# Side-chain swaps in a nanobody against aspartyl-tRNA amidotransferase

The target is a protein annotated as an aspartyl-tRNA amidotransferase, possibly a single domain of it. Its binding site is a largely helical, glutamate-rich surface with an adjoining loop.

Target sequence: MSLRKQIMDDLKAAMKAGQSDKVSQIRGITAKIKDLDVAARASGAEVADPDIISALRSMIKSRTESAKMYRDGGRPELAENEEGEIATIQSYLPPELSEGTLKAAIEEAVKATGAASMKDMGKVMGVLKERFGADLDPAKASGLVKARLSA

Starting nanobody (VHH, 122 residues): DVQLVESGGGLVQPGGSLRLSCAASGFIFSLHKMGWFRQAPGKEREFIGAISSRSGRTFYAVSVKGRFTISRDNSKNTLYLQMNSLRPEDTAVYYCAATTEATLYVSSYDYWGQGTLVTVSS

Backbone model:
């Protein structure tokens, strides 16, 4: 079942159950998907699950930064609102790849590509993306690859 | 020293109930989001649910929603997990964890308990 269908089914269920906070949170997700659809229309492309996953990860990153800003500014109630949205968005993402799994895969990719420095970043990331597909969070992986190639 | 100590695990029949407790010390409990995780043999540690530091807002994994209830008592520095309608698939070591970070990933949690074993078997 596609993420689009899952998200729409969850919206319907939340509306039937009268869960207004959940409805509002899911509508934020469907609004983002609509923005993706509009952007893709010019090329005739269809928004696929990997595109949605990428957008959801970007939404979590933005809300994580806002939550930190609110806590640092003494506004913990606003931080908790951001965290509630993160929880709903995160429920549609694949499970986090463990740091151990990523580090082992990075070592294998470095060996396979002969990577020696930051100029080889794209080669290593390409191997990881092919191996893990949508399960890979590119931002997390690139941070670990950068750490490995800079050592 | 930070400590999280889980208790209340044991053997229970399918359909039964258990209540887990997590006693916390060495940090300001009321400022931390608390979470429950579990790890079955041979599997990755799995998110169960979390509860916010001040509002009491709870979040649950789909696999346990409607069956498990998280609560906390900030005056006793204690986190609870009420588990109802237990299934053999719920057999795992259960961990409590604490964080001030926003996400619910395993990597977001700074403090972990040693775990308590729950076995659901007929």
């Amino acid at each position: 079942m596609s993420l689009r269908k899952q998200i729409m089914d969850d919206l319907k269920a939340a509306m039937k159950a009268g869960q207004s906070d959940k409805v509002s949170q899911i509508r934020g997700i469907t609004a983002k998907i609509k923005d993706l659809d509009v952007a893709a229309r010019a090329s005739g492309a269809e928004v696929a699950d990997p595109d949605i996953i990428s957008a959801l990860r970007s939404m979590i990153k933005s809300r994580t930064e806002s939550a930190k800003m609110y806590r640092d500014g003494g506004r913990p109630e606003l931080a908790e609102n951001e965290e509630g949205e993160i929880a709903t968005i995160q429920s549609y993402l694949p499970p986090e790849l463990s740091e151990g799994t990523l580090k082992a895969a990075i070592e294998e990719a470095v060996k396979a590509t002969g990577a020696a420095s930051m100029k080889d970043m794209g080669k290593v990331m390409g191997v990881l993306k092919e191996r893990f597909g949508a399960d890979l969070d590119p931002a997390k992986a690139s941070g670990l690859v950068k750490a490995r190639l800079s050592a | 020293d930070v400590q999280l100590v889980e208790s209340g695990g044991g053997l229970v029949q399918p359909g039964g109930s258990l209540r887990l407790s997590c006693a916390a010390s060495g940090f300001i409990f009321s400022l931390h989001k608390m979470g429950w995780f579990r790890q079955a043999p041979g599997k990755e540690r799995e998110f169960i649910g979390a509860i916010s530091s001040r509002s009491g807002r709870t979040f649950y994994a789909v696999s346990v929603k409607g069956r498990f209830t998280i609560s906390r008592d900030n005056s006793k520095n204690t986190l609870y997990l009420q588990m109802n309608s237990l299934r053999p698939e719920d057999t795992a070591v259960y961990y409590c964890a604490a964080t001030t970070e926003a996400t619910l990933y395993v990597s977001s949690y700074d403090y972990w308990g040693q775990g308590t074993l729950v076995t659901v078997s007929s």

Residues are numbered sequentially along each chain, not by an antibody scheme. The binder's CDR2 loop lies along target residues P76 to A87, and CDR3 reaches target T64 and the stretch from E83 to E96. Each mutant is made from, and compared with, the best design so far, called the template. All structures and binding effects are computed estimates that experiments would have to confirm.

## 1. L104T

The CDR3 swap L104T gives a large predicted loss. Leucine rests against target A87 and has a backbone hydrogen bond with target Q90, whereas the mutant cannot be placed reliably. Threonine may be too short and polar for this spot. The starting design remains the template.

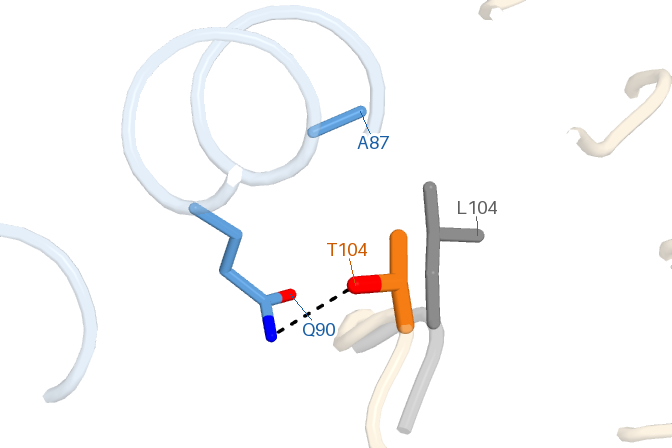
Binder swap L104T beside target A87 and Q90, with the old side chain gray, the new one orange and target residues blue. These views use one predicted model apiece and draw its polar contacts as dashes; the discussion ignores those that don't recur across predictions.

## 2. E101F

Computed binding goes down with E101F in CDR3, so glutamate stays. It only grazes target E83, yet the mutant has no dependable bound structure. So faint a contact does not explain the loss.

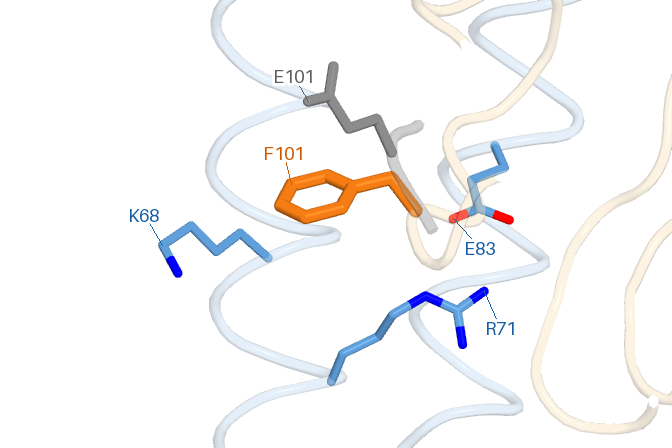
E101F laid onto the template's pose, with target K68, R71 and E83.

## 3. T103Y

T103Y, also in CDR3, is expected to hurt badly and is dropped. Threonine sits against target I86, and with tyrosine the binder's position becomes uncertain. The site may lack room for a large ring here.

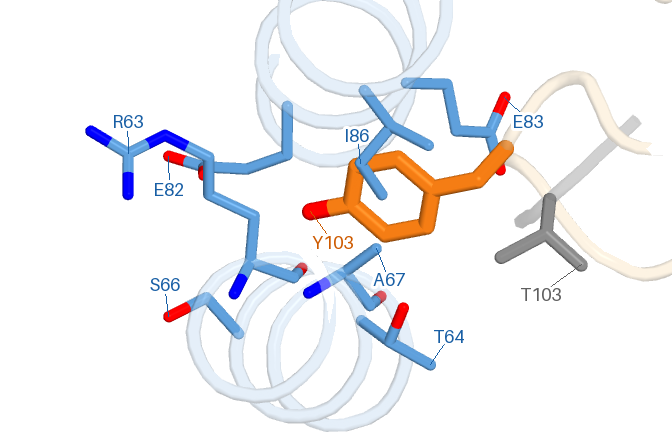
T103Y overlaid on the template's pose, among target residues including T64, E83 and I86.

## 4. R54F

The modelled interface improves with R54F in CDR2. Arginine touches target P76 and forms a salt bridge with E77. Phenylalanine gives up that bridge but lies across target P76, E77 and E80, keeping the backbone hydrogen bond with E80. Binder S52 also gains a hydrogen bond to that glutamate. Covering the proline and the glutamates' carbon stems plausibly outweighs an exposed charge pair. This mutant becomes the template.

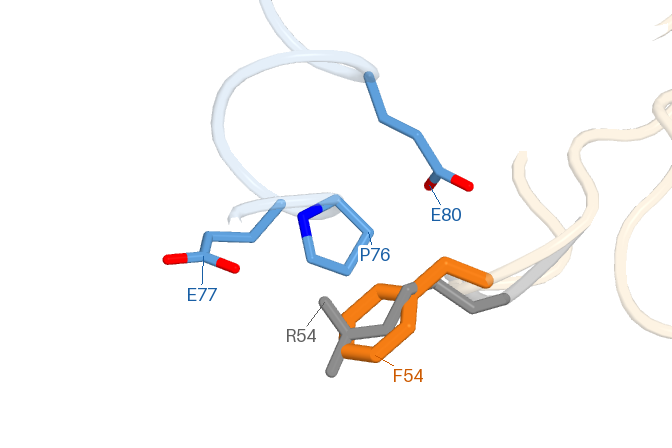
R54F beside target P76, E77 and E80.

## 5. F54N

At the same position, F54N brings a predicted loss. Asparagine retains the backbone hydrogen bond with target E80 but none of the ring's packing. The bond from binder S52 to target E80 also disappears, while one forms between binder E44 and target S98. A small polar group apparently covers this patch poorly, and F54 is kept.

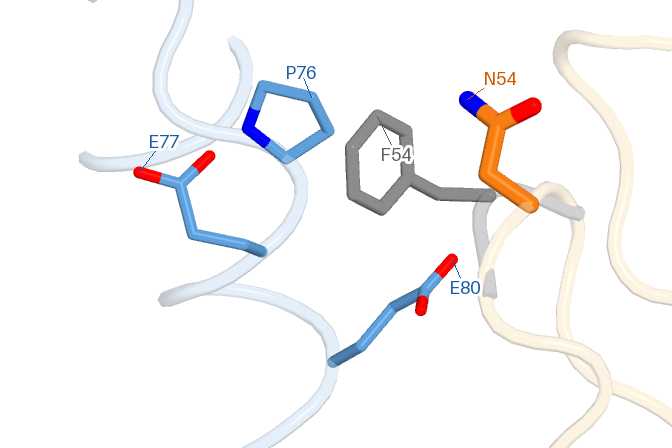
F54N with target P76, E77 and E80.

## 6. V106I

V106I in CDR3 leaves computed binding essentially unchanged. Valine scarcely reaches target E96, while the mutant makes a backbone hydrogen bond with it. That bond needs no particular side chain, and the extra carbon seems to add little. The template retains valine.

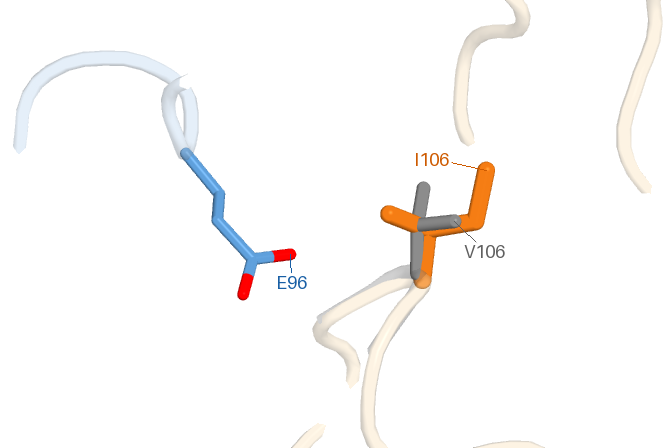
V106I next to target E96.

## 7. S107N

The neighbouring swap S107N is expected to hurt. Serine hydrogen-bonds to target E96. Asparagine does too, adding packing and a backbone bond there, and binder E44 gains a hydrogen bond to target S98. These added contacts leave the loss unexplained, and serine stays.

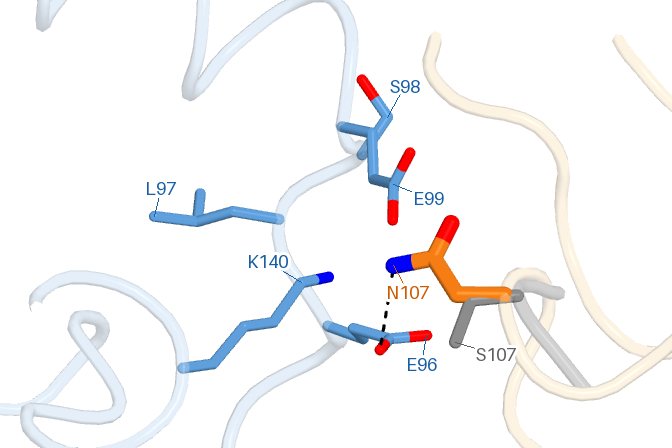
S107N with target E96 to E99 and K140.

## 8. A102K

With A102K in CDR3, the modelled interface deteriorates sharply. Alanine is tucked against target T64 and E83, and no convincing complex emerges with lysine. Although lysine could in principle pair with the glutamate, its long chain probably does not fit. The swap is discarded.

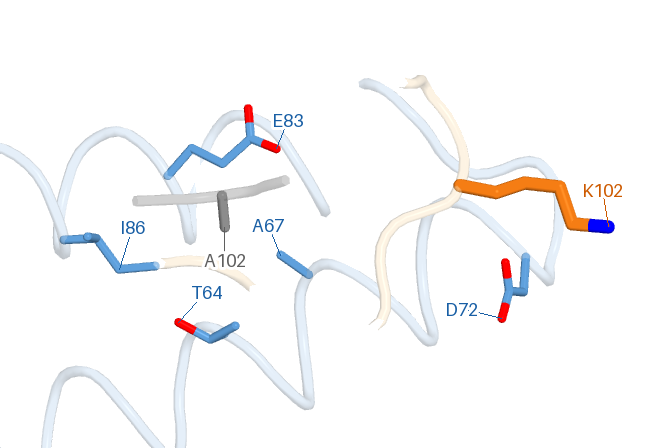
A102K laid onto the template's pose, near target residues including T64, A67 and E83.

## 9. F59Y

Computed binding goes up with F59Y in CDR2, and the swap joins R54F in the template. Both rings lie on target G84 and A87, small residues that leave a flat stretch of helix. Binder R57 now also leans on target E80. The new hydroxyl has no evident hydrogen-bond partner on the target, so its benefit may be indirect.

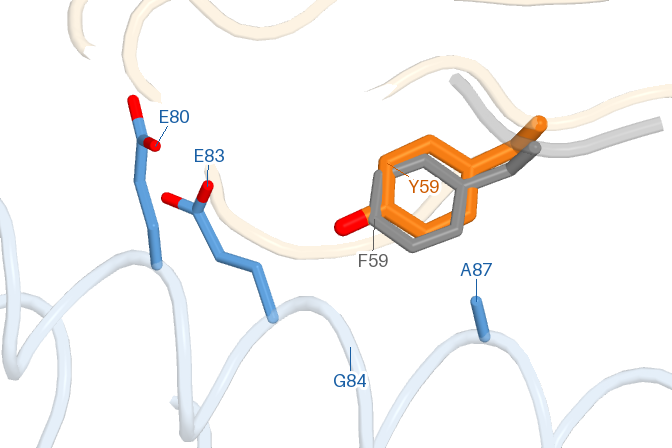
F59Y with target E80, E83, G84 and A87.

## 10. Y105D

A large predicted loss follows Y105D in CDR3. Tyrosine lies against target Q90 and E96, while the aspartate mutant has no trustworthy placement. Removing the ring and bringing a negative charge near a glutamate could both contribute. Tyrosine is retained.

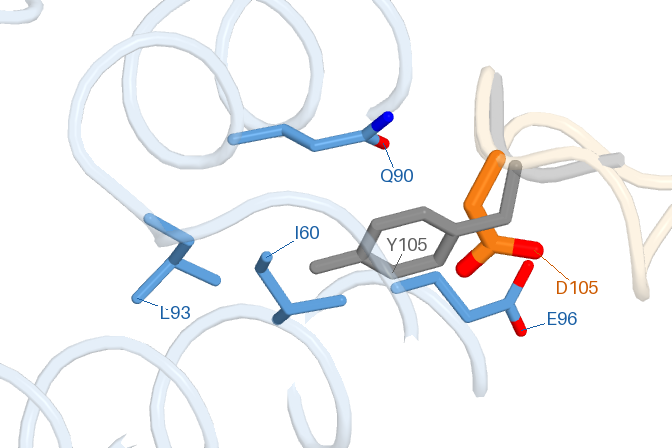
Y105D overlaid on the template's pose, with target I60, Q90, L93 and E96.

## 11. F54R

Restoring the CDR2 arginine with F54R lowers computed binding. Like phenylalanine, it touches target P76 and E77 and keeps the backbone bond with E80, but here it forms no salt bridge. Binder S52 loses its hold on target E80, and binder S53 trades a backbone bond to that residue for a side-chain one. Binder E44 gains a bond to target S98, while binder K65 nears the like-charged target K22. The ring may seat the loop better, and it stays.

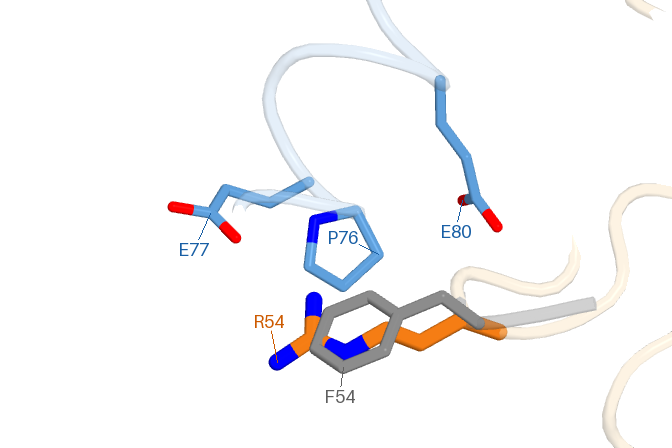
F54R beside target P76, E77 and E80.

## 12. Y105L

The modelled interface deteriorates severely with Y105L in CDR3, leaving the template as it is. Tyrosine's packing against target Q90 and E96 gives way to an uncertain binding arrangement. Since leucine is neutral, repulsion cannot explain both losses at this position. The ring, its hydroxyl or both probably matter.

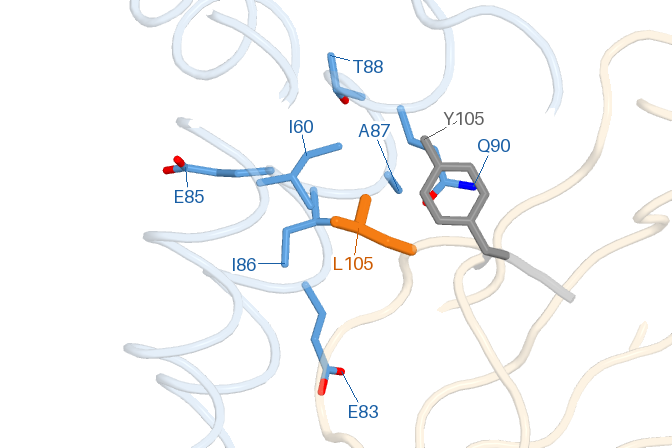
Y105L laid onto the template's pose, with target residues including I60, I86, A87 and Q90.

## 13. L104F

L104F in CDR3 yields a large predicted gain. Phenylalanine preserves leucine's contact with target A87 and its backbone bond with Q90, and extends onto target E83 and I86. Binder K33 gains a salt bridge with target E83, and binder V106 a backbone bond with target E96, although binder A102 leaves target T64. The broader ring appears to fill the helix surface and settle nearby residues. The template now carries F54, Y59 and F104.

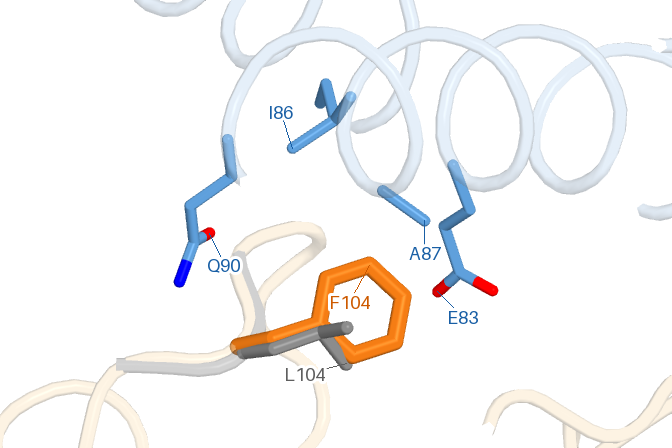
L104F with target E83, I86, A87 and Q90.

## 14. Y59N

Computed binding falls steeply with Y59N in CDR2. Where tyrosine covers target G84 and A87, asparagine makes no lasting contact. The binder shifts, losing its K33 salt bridge to target E83 and its V106 backbone bond to target E96. This suggests that the ring helps orient the whole nanobody, and Y59 stays.

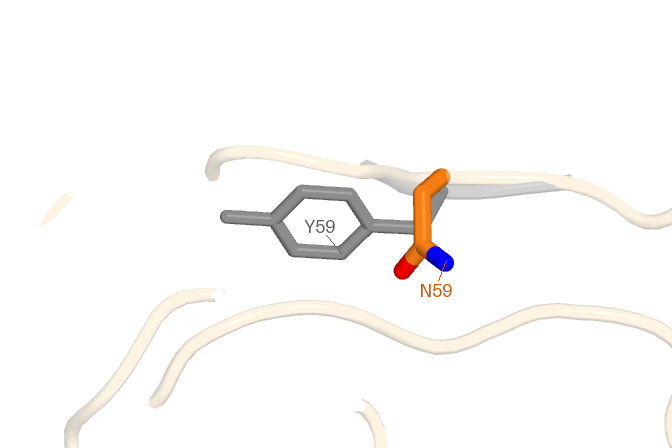
Y59N with the old binder laid onto the new pose and no target residue close enough to draw.

## 15. F104M

F104M in CDR3 is expected to hurt and is not carried forward. Methionine touches target A87 and Q90 and keeps the backbone bond, but lacks the ring's reach to target E83 and I86. As with leucine, hydrophobic character alone seems unable to match a broad aromatic face.

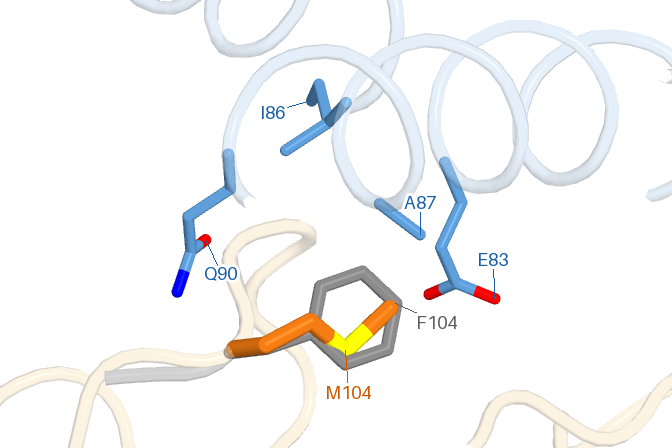
F104M beside target E83, I86, A87 and Q90.

## 16. S55N

The CDR2 swap S55N is predicted to be about neutral. Serine's side-chain hydrogen bond to target E80 goes, while the backbone bond survives. Binder R57 stops leaning on that glutamate, but binder S53 gains a hydrogen bond to it, perhaps compensating. The template keeps serine.

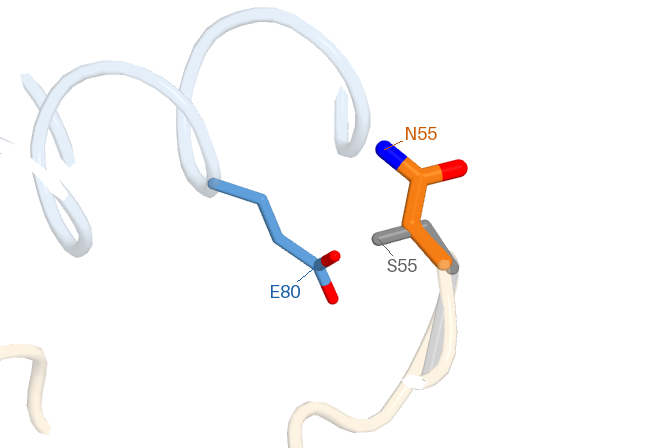
S55N next to target E80.

## 17. Y59T

Y59T in CDR2 causes a large predicted loss and is set aside. Threonine still touches target A87 but no longer G84. The binder moves, breaking its K33 salt bridge with target E83 and its T103 contact with target I86. Like asparagine, threonine is probably too small to replace the ring's support.

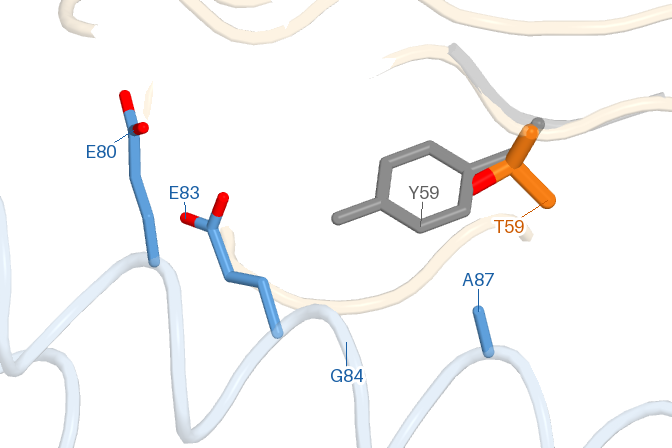
Y59T with target E80, E83, G84 and A87.

## The resulting design and the target's preferences

The best design is mutant 13, combining R54F, F59Y and L104F. It shows a large predicted gain over the start, and its interface is modelled with confidence.

Final sequence: DVQLVESGGGLVQPGGSLRLSCAASGFIFSLHKMGWFRQAPGKEREFIGAISSFSGRTYYAVSVKGRFTISRDNSKNTLYLQMNSLRPEDTAVYYCAATTEATFYVSSYDYWGQGTLVTVSS

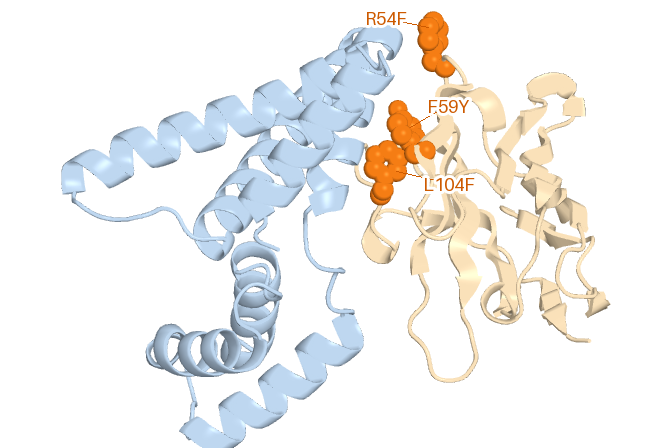
The whole final complex, with the target pale blue, the binder pale orange and side chains that differ from the start as orange spheres.

Although the site is acidic, the predictions favor aromatic side chains at the main packing positions. Binder F54 covers target P76, E77 and E80, and binder Y59 covers target G84 and A87. In CDR3, F104 spans target E83, I86 and A87, while Y105 meets target Q90 and E96.

Polar contacts surround these rings in the model. Binder S52, S55 and R57 hydrogen-bond to target E80, binder K33 pairs with target E83, and binder V106 and S107 bond to target E96. Binder positions 55 and 106 tolerate the conservative swaps tried, whereas 107 does better with serine than asparagine.

The predictions disfavor trading any of these rings for the non-aromatic residues tried, but they do not reward bulk everywhere. They favor keeping binder E101 and the compact A102 and T103, and avoiding phenylalanine, lysine and tyrosine, respectively, at those positions.